Side-chain recognition between a minibinder and a crystallin-domain protein

The target is a beta/gamma crystallin 'Greek key' domain-containing protein from Clonostachys: MQPLIVLCLVLGWLGSQVSAANVLRIFERPFFHGHHASVSKDQCKDLKEFTLGVQSLKLPEEEGISCYFYGEPGCSGAPYRAYTTSRQDIQEYAGSLLCVTSTTST

The starting binder has 91 residues: NPVEVADISPEDQIEVLRRFIEVLREEGREEEAEMISRGLRRVDSIERLQAMVLFIFRRMGNSPIAERALSMLSPDKRRRFEELRRRYAGQ

This is the structural model for those sequences.
Amino acid sequence: MQPLIVLCLVLGWLGSQVSAANVLRIFERPFFHGHHASVSKDQCKDLKEFTLGVQSLKLPEEEGISCYFYGEPGCSGAPYRAYTTSRQDIQEYAGSLLCVTSTTST
Amino acid sequence: NPVEVADISPEDQIEVLRRFIEVLREEGREEEAEMISRGLRRVDSIERLQAMVLFIFRRMGNSPIAERALSMLSPDKRRRFEELRRRYAGQ
């Protein structure tokens, strides 16, 4: 009884610790090529290293995540574009991006 | 009041980006020039155009590319983009 309860608590704690999993992969070239990076949920990602911008991204639709692109670094101001699914061929010259759980209730 | 990118006409924003393309091609930096060119062909909102302009100034504002590109503008347009260049370069 007690060892099983302790094991469940430890597993729950470890799961909580890795909940900041990567939810988005961004690419500097179309069709998921070139320099790439992973983006964690609820963390503003600075895009300074993407000197050719973001030209594709992988975002599993089933995750219920919206990724917002901002003109300014630091996710300041209003986003100018949002994505909820993978995109093979885009042109985003953003300063930063932020991925959050989608709030659509419909 | 400080010059904001939103205060500059979309036409002038497109013009400055074309000057950057021209200078980059003269320097043999074809990949960067083509990236801006593709972005311009795909502009579907003024906010996206503004983001491109700010990105280019953050990326290239401290380089000779920007100095040459802005020198190709009329004095009035050059003055406005020089203010953006100073504010955003190197960020």

The site consists largely of target loops. Binder helices 2 and 3 lie against a patch formed by target T51, L52, G53 and Y93, and reach target Y80 and the charged R29, E72, R81, D89 and E92. All structures and binding outcomes here come from computation, not measurement. Each candidate is compared with the parent sequence, the best design so far, and substitutions always refer to the binder.

1. F55H replaces a helix 3 phenylalanine that rests on target T51, G53 and Y93. Predicted affinity is lower. Histidine still meets Y93 and hydrogen-bonds to the target backbone at F50 and T51, but these polar contacts apparently do not replace the packing of a more hydrophobic ring.

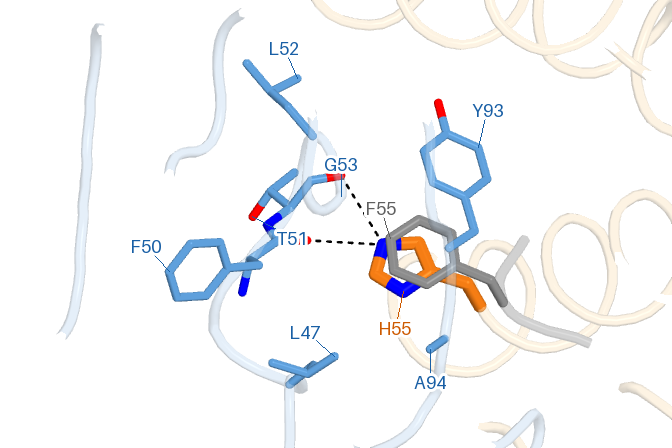
F55H beside target F50, T51, G53 and Y93, with the old side chain gray, the new one orange and target residues blue. Here and below, any dashes link polar atoms that lie close in one sampled model; the description keeps to bonds found in a majority of the models.

2. M60Y changes a helix 3 methionine with no persistent target contact. The result is a predicted gain, and Y60 is kept. Tyrosine makes no lasting contact either, but binder R58 gains hydrogen bonds to the backbone of target Y93 and A94, suggesting an indirect effect on how the helix sits.

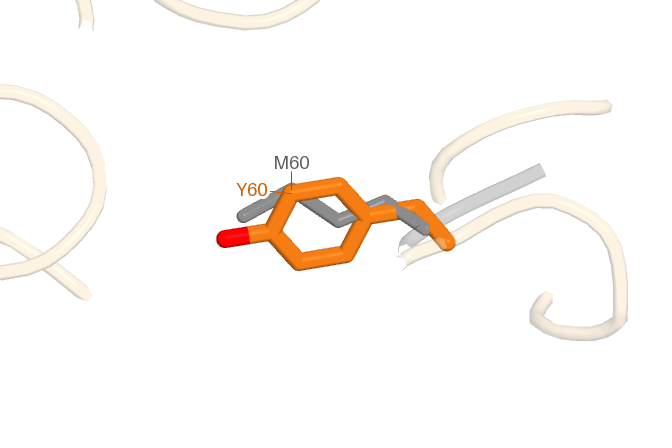
M60Y, with no target residue close enough to draw.

3. R48N replaces a helix 3 arginine that touches target Y80 and Q91, bonds to the Q91 backbone and lies near target R81. The modelled interaction gets much stronger, and N48 joins the parent sequence. Asparagine hydrogen-bonds to R81, while binder R38 trades its bond to target Q55 for one to the I90 backbone. Relief of repulsion between positive charges is the likely benefit.

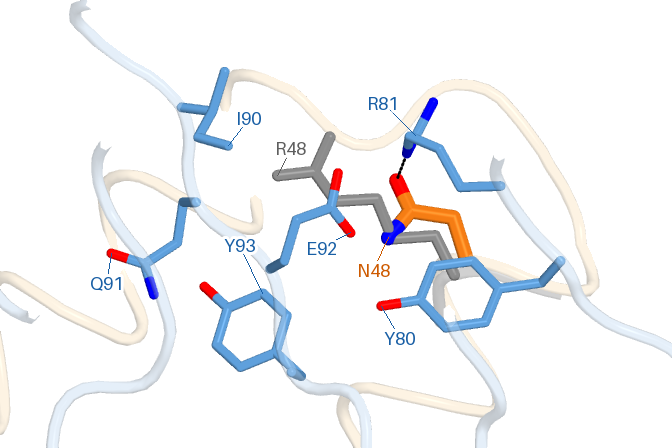
R48N among target Y80, R81, Q91 and E92.

4. A6E/Y88L alters a loop alanine without steady target contact and a helix 5 tyrosine that lies against and hydrogen-bonds to target E72. Predicted affinity is about the same, so the parent sequence stands. Neither new residue holds a contact, but binder R58 forms a salt bridge with E72, perhaps compensating.

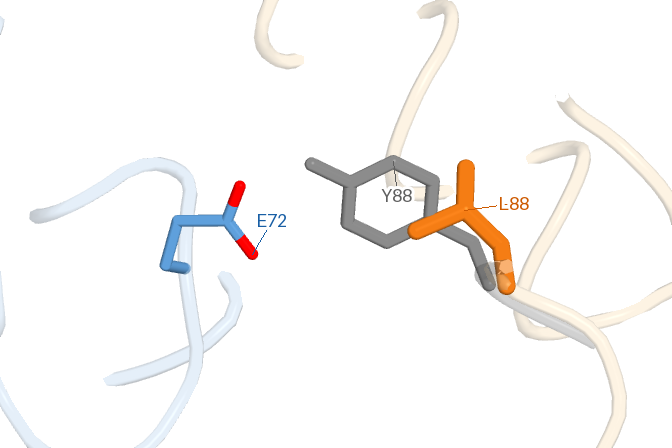
Y88L near target E72.

5. N48R/M52F changes the asparagine bonded to target R81 and a helix 3 methionine resting on target Y93. A large predicted loss follows. Phenylalanine still touches Y93, while arginine pairs with target E92 but again approaches R81. Undoing candidate 3 could explain the whole loss, leaving the effect of M52F uncertain.

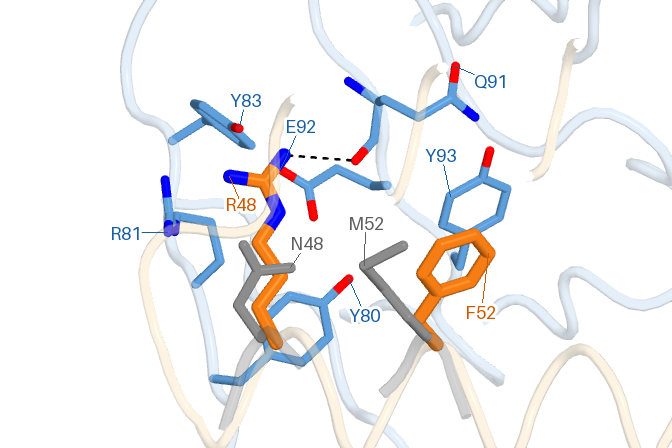
N48R/M52F with target Y80, R81, E92 and Y93.

6. R42Q replaces a helix 2 arginine that holds target D89 through a salt bridge and a hydrogen bond to its backbone. The modelled interaction gets much weaker. Glutamine only grazes target Q91, and probably lacks both the charge and the reach to engage the aspartate.

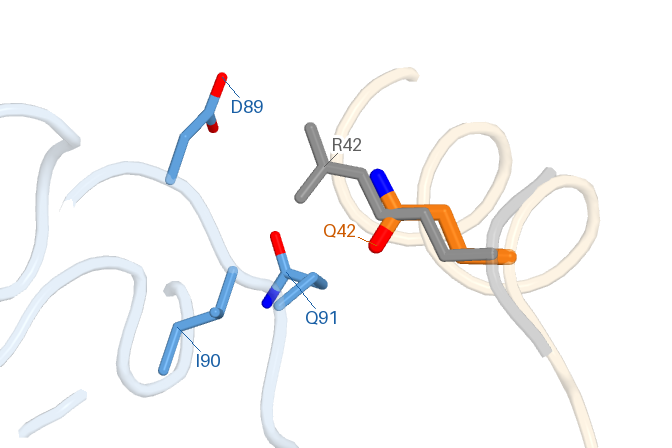
R42Q beside target D89, I90 and Q91.

7. M35I/N48R changes the partner of target R81 together with a helix 2 methionine that lies on target L52 and Y93. Predicted affinity is much lower. Isoleucine keeps the L52 contact and a backbone hydrogen bond to Y93, but loses packing against Y93. Arginine again brings like charges together, which may suffice to explain the result.

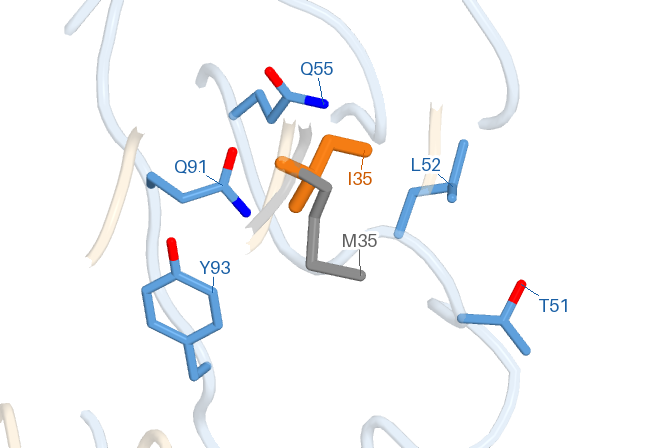
M35I near target L52, Q55 and Y93.

8. R38V replaces a helix 2 arginine that forms a salt bridge with target D89 and hydrogen bonds with target Q91 and the I90 backbone. The modelled interaction is essentially unchanged, and the substitution is not kept. Valine retains only packing against Q91. The arginine's polar contacts may barely repay the cost of shedding water.

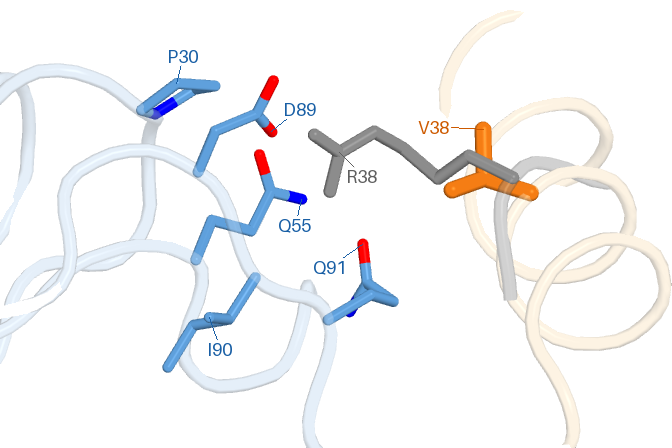
R38V with target D89, I90 and Q91.

9. M35Y/F55M exchanges the methionine on target L52 and Y93 and the phenylalanine on target G53 and Y93. The pair brings a large predicted loss. Tyrosine adds hydrogen bonds and reaches target Q55, but the new methionine touches only Y93, and binder R38 loses target D89. Crowding at 35 or loss of the ring at 55 could be responsible.

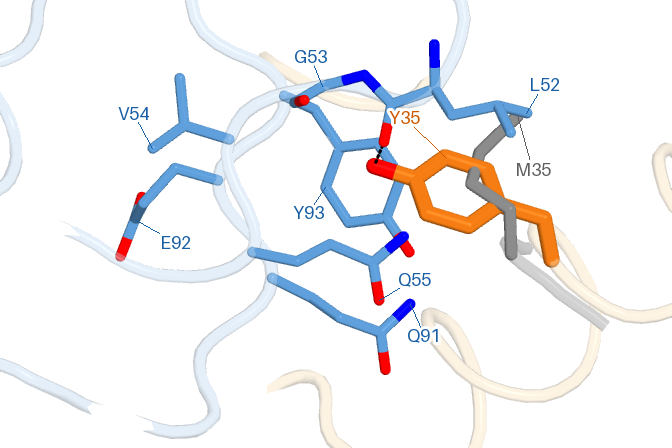
M35Y among target L52, Q55, Q91 and Y93.

10. F55R puts arginine in place of the ring that meets target G53 and Y93. Predicted affinity is far lower. No reliable bound arrangement emerges, so new contacts cannot be assigned. A charge is probably costly to bury against this uncharged patch.

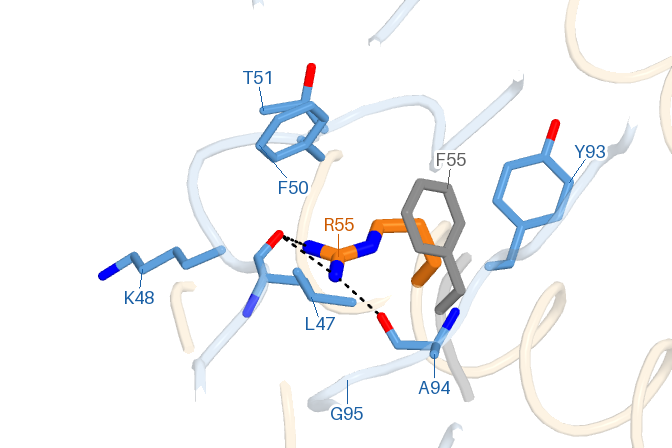
F55R near target K48, F50, T51 and Y93.

11. G39Y/R59N changes a helix 2 glycine whose backbone bonds to target Y93 and a helix 3 arginine lying against target T51. The modelled interaction becomes far weaker. Tyrosine contacts target Q91 and Y93, the backbone bonds from binder 35 and 39 to Y93 disappear, and asparagine merely brushes target K48 and T51. Bulk at 39 may obstruct close approach, although R59N could also contribute.

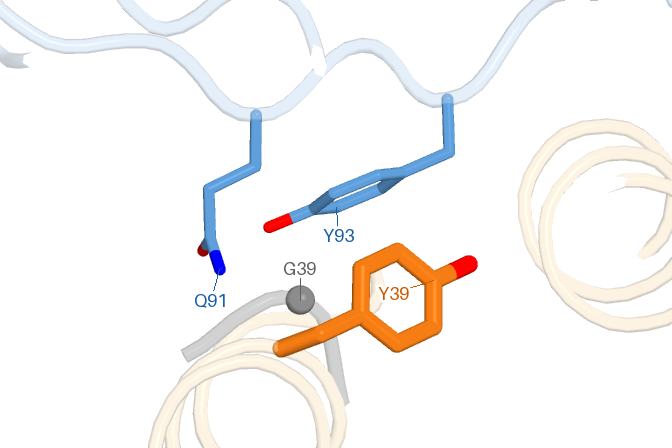
G39Y beside target Q91 and Y93.

12. M52W enlarges the side chain resting on target Y93. The outcome is a large predicted loss. Tryptophan touches target Q91 as well as Y93, but binder M35 and G39 lose their backbone bonds to Y93. The bulky ring seems to disturb the fit around that tyrosine.

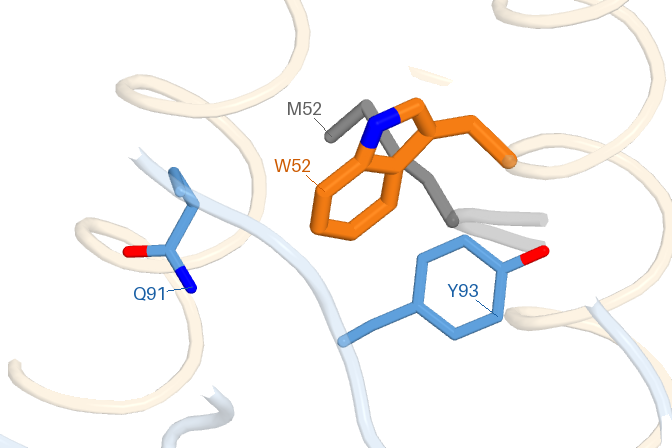
M52W with target Q91 and Y93.

13. M52F/F55E alters two helix 3 residues that both contact target Y93. Predicted affinity is much lower, and the binder cannot be placed with confidence. Burying a carboxylate at 55 is a plausible cause, but the substitutions cannot be separated.

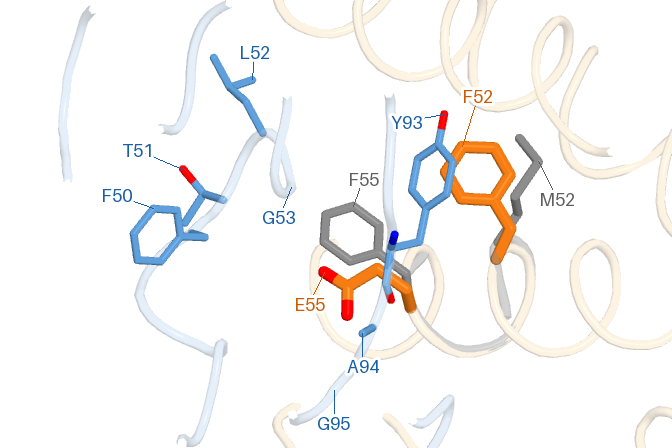
M52F/F55E laid onto the parent's pose, near target T51, G53 and Y93.

14. I36L/D44Y changes a helix 2 isoleucine that skims target Y93 and a loop aspartate salt-bridged to target R81. The modelled interaction gets stronger, and both substitutions are carried forward. Leucine remains marginal, whereas tyrosine lies against target R81 and E92 and hydrogen-bonds to E92. Binder E47 now meets target Y80, and binder N48 loses its bond to R81. The contacts point toward the tyrosine's broad surface, though neither substitution is tested alone.

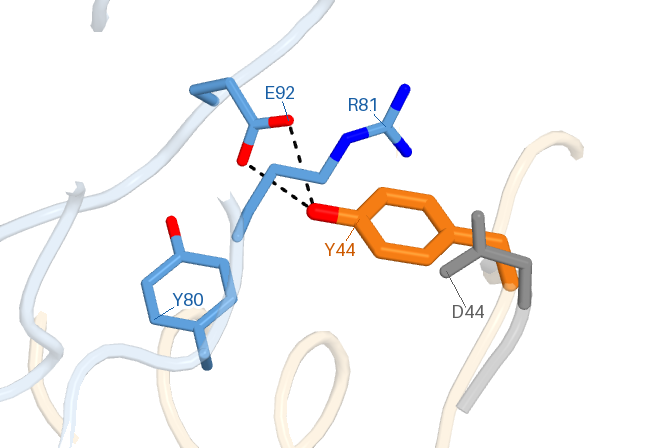
D44Y beside target Y80, R81 and E92.

15. M52E introduces an acid where methionine covers target Y93. A large predicted loss results, with no dependable model of the complex. Glutamate is similar in length, so the likely difficulty is its charge in a hydrophobic contact.

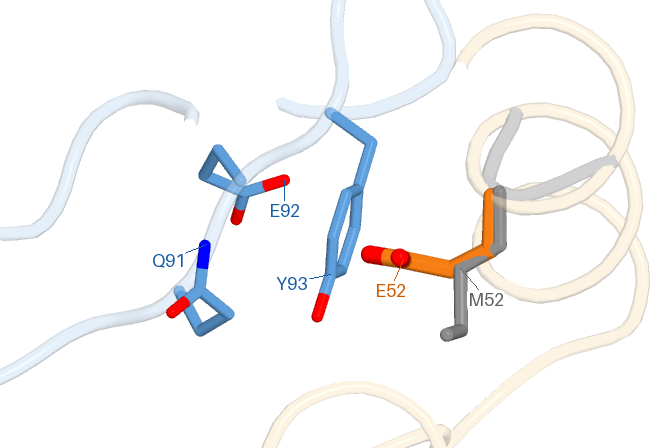
M52E laid onto the parent's pose, near target Q91, E92 and Y93.

16. N48L/L54F changes two lightly engaged helix 3 residues, the first near target Y80, E92 and Y93, the second near target G71 and E72. The modelled interaction is much weaker. The binding geometry becomes uncertain, and the slight original contacts do not explain why.

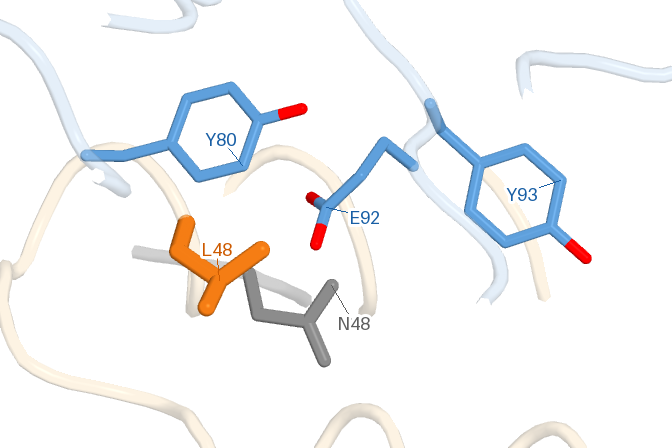
N48L with target Y80, E92 and Y93.

17. M52F/R58S replaces the methionine on target Y93 and a helix 3 arginine that lies on target P73 and bonds to the target backbone at G71, Y93 and A94. Predicted affinity falls steeply, and no trustworthy placement is found. Serine is probably too short to span those backbone groups, although M52F may share the blame.

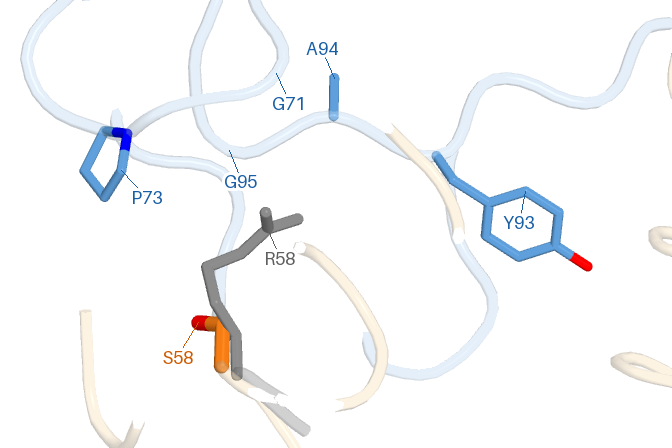
R58S among target G71, P73, Y93 and A94.

18. E31D/R58G changes the same arginine and a helix 2 glutamate that pairs with target R29 and touches target L52. This candidate gives a large predicted loss, with its bound position unresolved. Aspartate may fall short of R29, while glycine removes the arginine's hydrogen-bonding group and may loosen the helix.

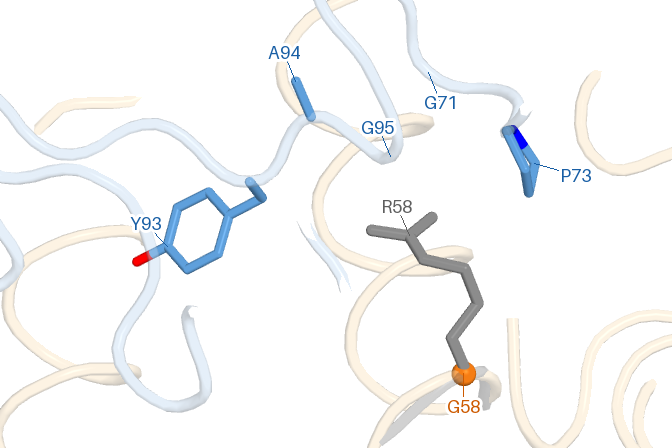
R58G laid onto the parent's pose, near target G71, P73, Y93 and A94.

The best design is candidate 14, which carries I36L/D44Y/R48N/M60Y and has a confidently modelled interface and much higher predicted affinity than the start: NPVEVADISPEDQIEVLRRFIEVLREEGREEEAEMLSRGLRRVYSIENLQAMVLFIFRRYGNSPIAERALSMLSPDKRRRFEELRRRYAGQ

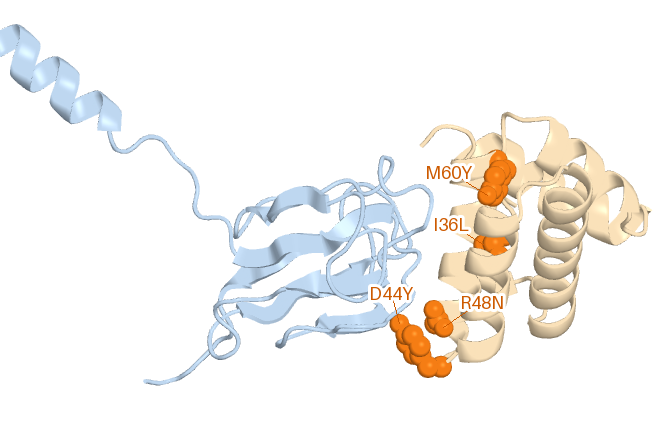
The final complex, with the target pale blue, the binder pale orange and side chains that differ from the start as orange spheres.

The predictions favor a close hydrophobic fit around target Y93, supplied by binder M35, M52 and F55, with backbone hydrogen bonds from M35 and G39. Single substitutions support methionine at 52 and a nonpolar aromatic ring at 55; the evidence for 35 and 39 comes only from paired changes.

Around this core, the predictions favor arginine at binder 42 facing target D89 and a small, neutral, polar residue at 48 near target R81. Paired changes also suggest keeping binder R58 against the target backbone, E31 opposite target R29, and Y44 together with L36. Binder Y60 appears to help indirectly, while positions 38 and 88 seem more tolerant than their contacts imply. The features to avoid are charge at 52 or 55, a positive side chain at 48, and added bulk that disrupts the backbone bonds to target Y93.